# Shaping a minibinder against SixA

The target is the phosphohistidine phosphatase SixA from Neptunomonas.

Target sequence: MLTLMRHGEAGWDAPTDESRVLTAHGIAFIQHVVAENAALFGGVKRILVSPYLRTQQTVNTILAELAHQPEVITDDRWTPESDISSAIASLEAHWCEGLLVVTHQPLVGNLVSYLLEGDKLHPEPLLPAHFATLTMEWPAAALAQRVSI

Starting binder sequence: NEREKKRRKKKRRFKFMLQEIKLDAPFYTEEEVEKLFDAVLKQMEAQGLADDEELEEFYNEMKEEALEIAEEAQ

Predicted structure:
């Protein structure tokens, strides 16, 4: 299974996009999401995460709620500007059971559409800290199916 | 050159920030949209990009669209 998650709510009062940090509400909501989905997050073995501060903070908030220690890999191919081919290459390089990706819109929504349908015509409308869980044998166009959680 | 490359990268990042707010506009009030766009404008000013003609036009387009979406979603 692959879980694609948008970072938590972040403030906009920052000198750069890279320095935006999670809000207190964003942190609390991530904690709620992990608690409400304990089986899913309990099965996470590897986390791919964008280098941006708000995605790193999202992962740190998730890790603080877990009894186990997933492998965390920071990968530049998960920035807001990354294209789908770069994101797919990252998935291929790090493919495993229990994979979680913490990244940004519009990339995450476009990638969900691509994996399900083979195009970007129906981007997944993920709010902060929301996620899509997909099952597939390999990360490629139109090979994924939704998992009901 | 390096300076021009850095300027283009900063402009592209601002465009993505503005698009992010517009994407989330159905979930914001018009007042929230205004505040978010003002915050990005302050970052553009701090980076010396607030008077860049291309970026200013894009900012105005995204803001107008986001306000319309937020109003209609109410």
């Amino acid at each position: 299974m692959l879980t694609l998650m948008r970072h938590g709510e972040a403030g906009w009062d920052a000198p750069t996009d890279e320095s935006r940090v999670l809000t207190a509400h964003g942190i609390a909501f991530i904690q709620h999401v992990v608690a409400e989905n304990a089986a899913l997050f309990g099965g996470v073995k590897r986390i791919l995460v964008s280098p941006y501060l708000r995605t790193q903070q999202t992962v740190n908030t998730i890790l603080a709620e877990l009894a186990h220690q997933p492998e965390v890999i920071t990968d530049d191919r998960w920035t807001p500007e990354s294209d789908i081919s770069s994101a797919i290459a990252s998935l291929e390089a790090h493919w495993c059971e229990g994979l979680l990706v913490v990244t940004h819109q519009p990339l995450v929504g476009n990638l969900v559409s691509y994996l399900l349908e083979g195009d970007k015509l129906h981007p997944e409308p993920l709010l902060p800290a929301h996620f899509a869980t997909l099952t597939m044998e390999w990360p490629a166009a139109a090979l994924a199916q939704r998992v009901s959680i | 050159n390096e300076r021009e490359k850095k300027r283009r990268k900063k402009k592209r990042r601002f465009k993505f920030m503005l698009q992010e707010i517009k994407l989330d506009a159905p979930f914001y009030t018009e007042e929230e949209v205004e505040k978010l766009f003002d915050a990005v404008l302050k970052q553009m000013e701090a980076q010396g990009l607030a008077d860049d003609e291309e970026l200013e036009e894009f900012y105005n387009e995204m803001k107008e669209e986001a306000l319309e979406i937020a109003e209609e979603a109410q």

Every structure and binding effect described here is computed rather than measured.

## Contacts along both binder helices

Trial 1. The binder's Phe16, on helix 1, rests against target Pro80, Glu81 and Pro106. What does Phe16Trp do?

Prediction: The change is deleterious relative to the starting design, which remains the baseline. No reliable bound structure emerges, but the larger indole may be too bulky for this site.

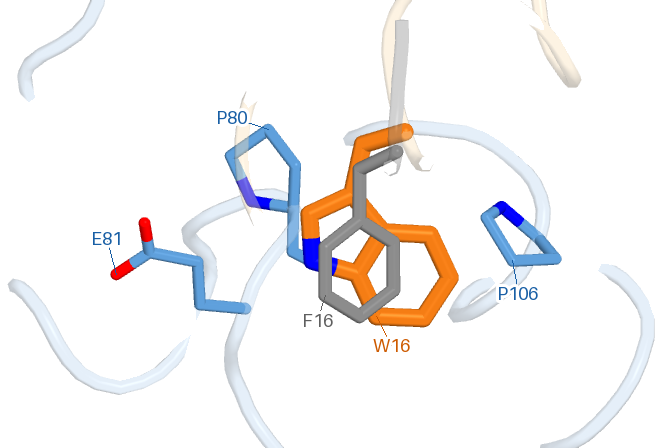
Phe16Trp beside target Pro80, Glu81 and Pro106, with the old side chain gray, the new one orange and target residues blue. Each close-up shows one of several predicted models, with close polar atoms joined by dashes; the discussion ignores those that don't recur across predictions.

Trial 2. Binder Arg12 touches target Glu81, while Gln43, on helix 2, hydrogen bonds to the target backbone at Trp12 and Ala14. How does Arg12Glu/Gln43Arg fare?

Prediction: The pair is deleterious and is dropped. The binder's placement becomes uncertain. Repulsion from Glu81 or lost backbone hydrogen bonds could be responsible, and the trial cannot separate them.

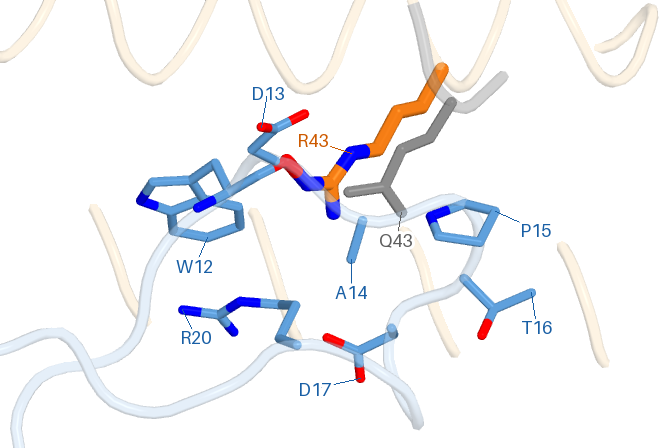
Gln43Arg with the target stretch from Trp12 to Asp17 and target Arg20.

Trial 3. Phe27, at the end of binder helix 1, lies against target Leu127. What follows from Phe27Asp?

Prediction: A deleterious effect is expected, so the baseline stands. The complex cannot be modelled with confidence, though a short, charged side chain is plausibly a poor partner for leucine.

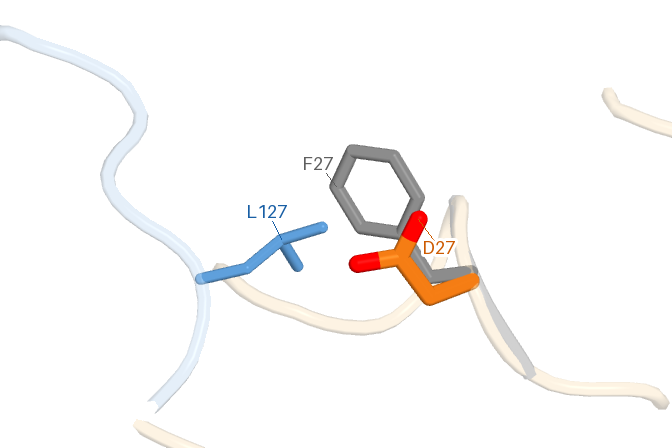
Phe27Asp, overlaid on the baseline pose, near target Leu127.

Trial 4. Binder Arg13 lies along target Glu18 and forms salt bridges with it and Glu81. What is the effect of Arg13His?

Prediction: Histidine is deleterious, and arginine stays. There is no dependable pose to inspect, but a shorter, mostly uncharged side chain probably cannot bridge these glutamates.

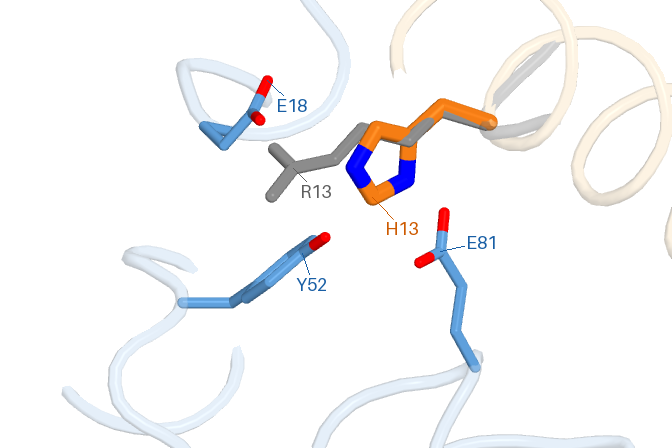
Arg13His, overlaid on the baseline pose, with target Glu18, Tyr52 and Glu81.

Trial 5. Leu36, on binder helix 2, contacts target Trp12. How does Leu36Val compare?

Prediction: It is deleterious and is set aside. The bound arrangement is unresolved. Valine may fall short of the indole, and its branching near the backbone is less suited to a helix.

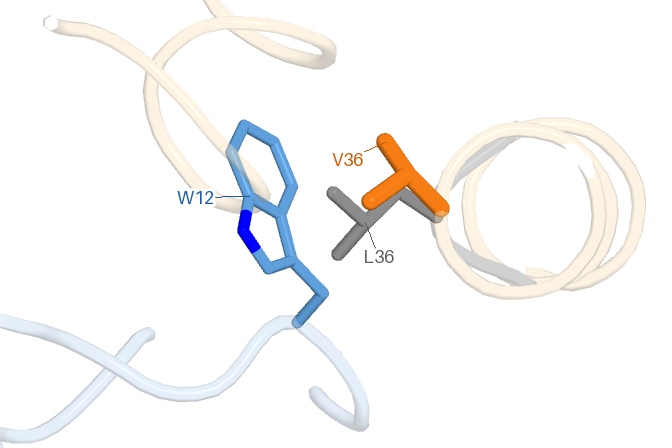
Leu36Val, overlaid on the baseline pose, beside target Trp12.

Trial 6. Binder Phe27 meets target Leu127, and binder Ala39 meets target Trp12. What happens with Phe27Met/Ala39His?

Prediction: The pair is strongly beneficial and becomes the baseline. Met27 reaches target Pro128 as well as Leu127, while His39 lies against Trp12 and hydrogen bonds to its backbone. Elsewhere, binder Arg12 leaves target Glu81, Val40 loosens from Trp12, and Gln43 loses its bond to the Trp12 backbone. Either new side chain, or both, could account for the gain.

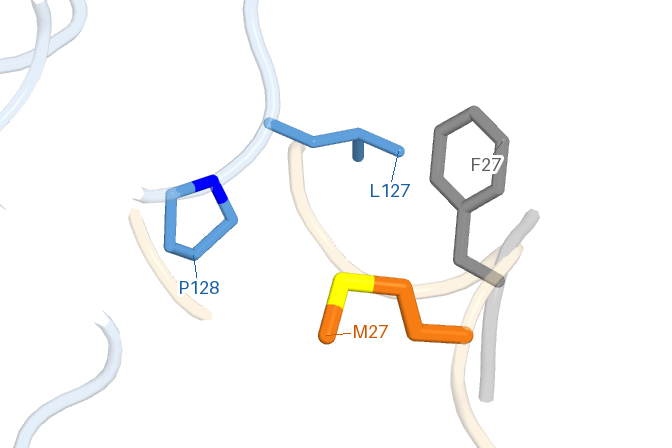
Phe27Met with target Leu127 and Pro128.

## Helix 1 and the target's arginines and prolines

Trial 7. Binder Glu20 forms salt bridges with target Arg6 and Arg20, touches Trp12 and sits near the similarly charged Asp17. What does Glu20Arg do?

Prediction: The reversal is strongly deleterious, so Glu20 is retained. No trustworthy pose results. Placing a positive charge beside the target's arginines likely costs far more than any relief near Asp17.

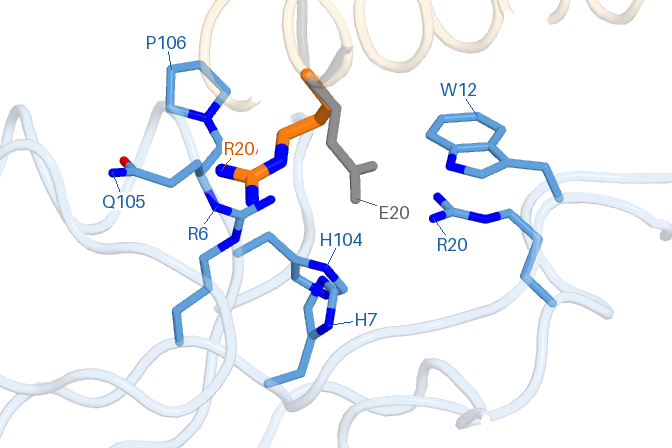
Glu20Arg, overlaid on the baseline pose, among target residues including Arg6, Trp12 and Arg20.

Trial 8. Binder Phe16 still covers target Pro80, Glu81 and Pro106. How does Phe16Lys fare?

Prediction: Lysine is deleterious and is not kept. It retains only the Pro106 contact and forms no salt bridge with Glu81, although binder Arg13 now leans on that glutamate. A slender, charged chain probably covers this patch poorly.

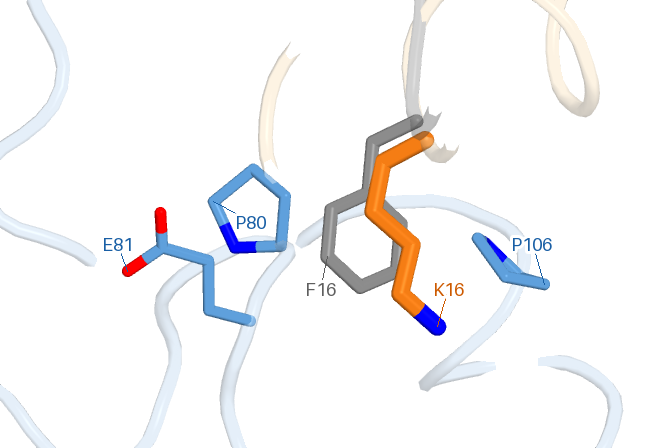
Phe16Lys with target Pro80, Glu81 and Pro106.

Trial 9. Against the same target residues, what about Phe16His?

Prediction: This change is neutral, leaving the baseline as it is. His16 touches Pro80, Glu81 and Pro106 just as phenylalanine does, suggesting that a smaller, more polar ring can supply similar packing.

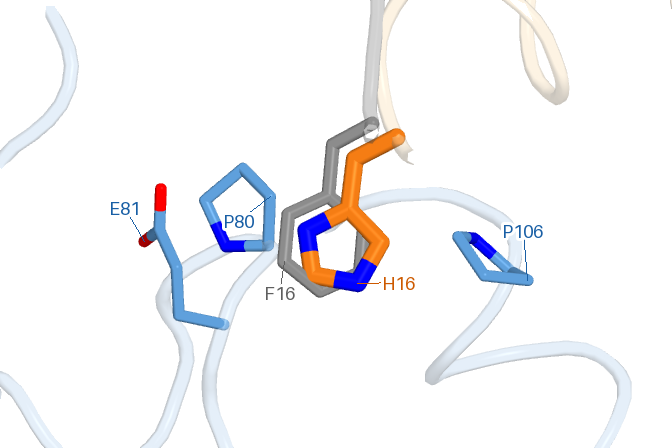
Phe16His with target Pro80, Glu81 and Pro106.

Trial 10. Binder Met27 spans target Leu127 and Pro128, while Val40, on helix 2, only grazes target Trp12. What comes of Met27Phe/Val40Ile?

Prediction: Together the changes are deleterious, and neither is adopted. Phe27 contacts Leu127 alone, Ile40 settles against Trp12, and binder Arg12 gains a hydrogen bond to the backbone of target Glu81. Losing Pro128 is a plausible cause, consistent with trial 6, but Ile40 may contribute.

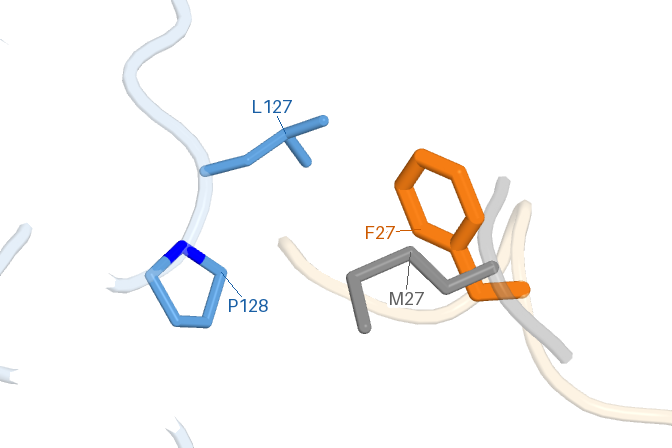
Met27Phe beside target Leu127 and Pro128.

Trial 11. Binder Leu23 nestles against target Gln105 and Pro106. What is expected of Leu23Asp?

Prediction: The effect is strongly deleterious, and leucine stays. Asp23 makes no persistent contact with the target. The change probably removes useful nonpolar packing and introduces a charge that is costly to bury.

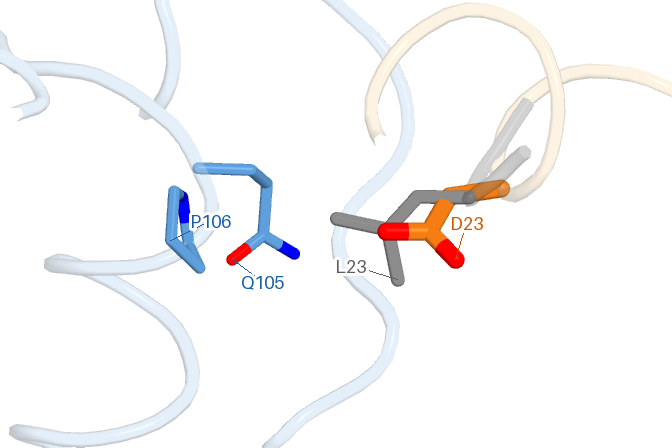
Leu23Asp with target Gln105 and Pro106.

Trial 12. In this baseline, binder Arg12 has no lasting target contact, while Glu20 pairs with target Arg6 and Arg20 and touches Trp12. How does Arg12Lys/Glu20Met perform?

Prediction: The combination is strongly deleterious and is discarded. The binder cannot be placed reliably. Loss of the Glu20 salt bridges is the likelier cause, in line with trial 7, although neither change is tested alone.

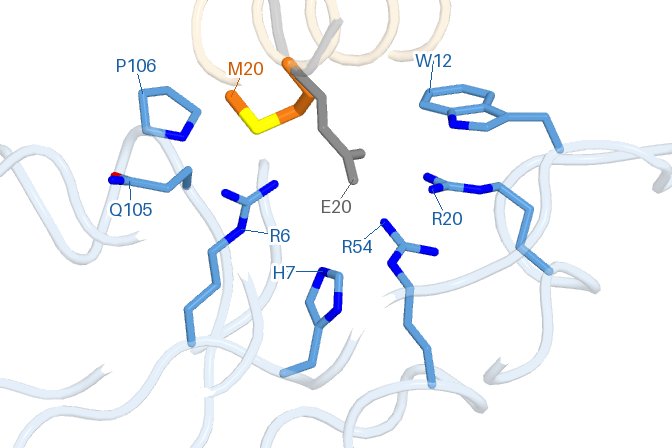
Glu20Met, overlaid on the baseline pose, among target residues including Arg6, Trp12, Arg20 and Arg54.

Trial 13. The ring of binder Phe16 sits on target Pro80, Glu81 and Pro106. What does Phe16Ile do?

Prediction: Isoleucine is beneficial and enters the baseline. It keeps Pro80 and Glu81 but gives up Pro106, and binder Arg12 now touches Glu81 and hydrogen bonds to its backbone. Taken with the tryptophan, lysine and histidine variants, this suggests that the site prefers a compact, uncharged side chain against Pro80 and Glu81.

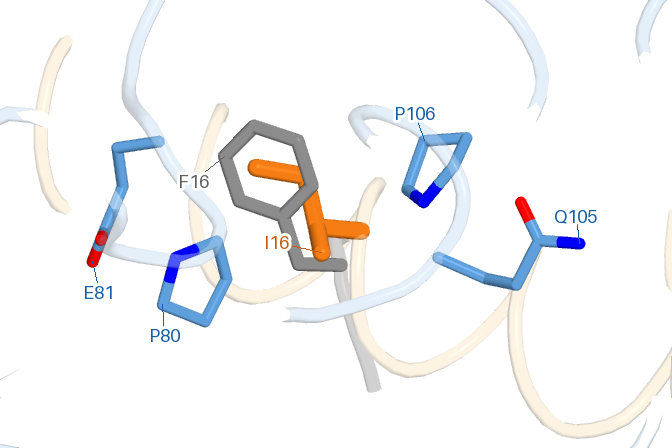
Phe16Ile with target Pro80, Glu81, Gln105 and Pro106.

## The target loops bearing Trp12 and Glu81

Trial 14. Binder Leu36 rests on target Trp12. What is the result of Leu36Gln?

Prediction: The change is strongly beneficial and is carried forward. Gln36 still contacts Trp12. Binder Tyr28 gains a hydrogen bond to target Glu9, and Val40 returns to Trp12. Binder His39 picks up target Asp13 while losing its bond to the Trp12 backbone. Unlike valine, glutamine is long and comfortable in a helix, so it may preserve the indole contact while letting its neighbors settle more favorably.

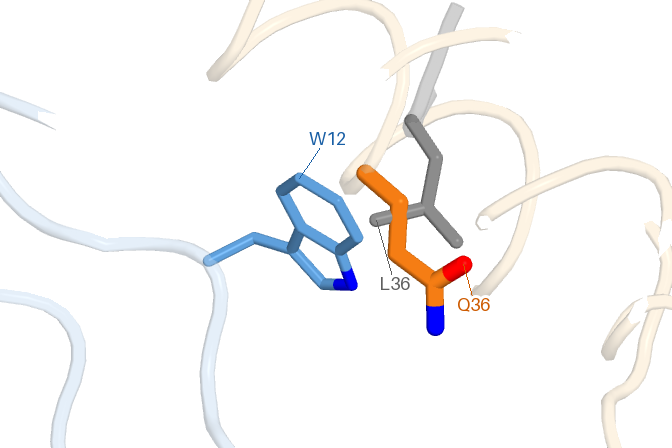
Leu36Gln beside target Trp12.

Trial 15. Binder His39 now touches target Trp12 and Asp13. How does His39Ala compare?

Prediction: The outcome is neutral, and the baseline keeps histidine. Ala39 contacts only Trp12, so the Asp13 contact appears dispensable. This hints that Met27 drives the gain in trial 6, but the surroundings differ, since His39 has already lost its backbone hydrogen bond here.

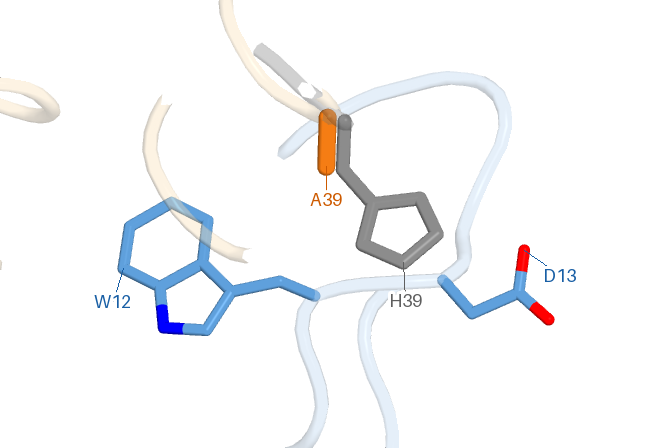
His39Ala with target Trp12 and Asp13.

Trial 16. Binder Arg12 now makes only glancing contact with target Glu81. What does Arg12Asp do?

Prediction: Reversing this charge is neutral, and arginine remains. Asp12 has no stable target contact, which suggests that the position lies at the margin of this interface.

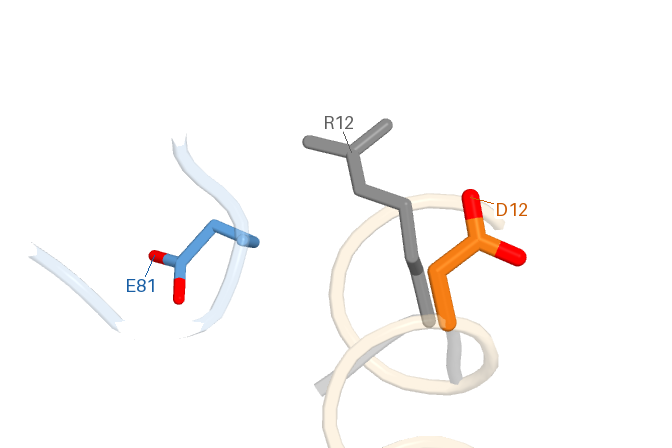
Arg12Asp near target Glu81.

## The whole interface

The best design by prediction comes from trial 14. It carries Phe16Ile/Phe27Met/Leu36Gln/Ala39His, a set predicted to be strongly beneficial relative to the start, and its interface is modelled with confidence.

Final binder sequence: NEREKKRRKKKRRFKIMLQEIKLDAPMYTEEEVEKQFDHVLKQMEAQGLADDEELEEFYNEMKEEALEIAEEAQ

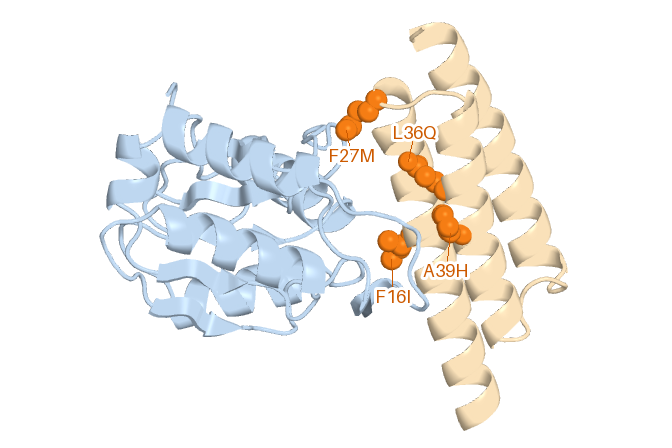
The final complex, with the target pale blue, the binder pale orange and side chains that differ from the start as orange spheres.

On binder helix 1, the predictions favor complementary charges: Glu20 facing target Arg6 and Arg20, and Arg13 bridging target Glu18 and Glu81. They also favor moderately sized nonpolar side chains, with Ile16 on target Pro80 and Glu81, Leu23 on target Gln105, and probably Met27 on target Pro128.

Target Trp12 gathers side chains from both binder helices: Met17, Glu20, Ile21, Gln36, His39 and Val40. Glutamine is the best residue tried at position 36, whereas position 39 accepts histidine or alanine. Binder Asp24 pairs with target Arg6, Tyr28 hydrogen bonds to target Glu9, and Gln43 bonds to the target backbone at Ala14 and Asp17, though no trial isolates their contributions.

The predictions argue against removing the negative charge at binder position 20 and against aspartate at 23 or 27. They also disfavor histidine at 13, tryptophan or lysine at 16, and valine at 36.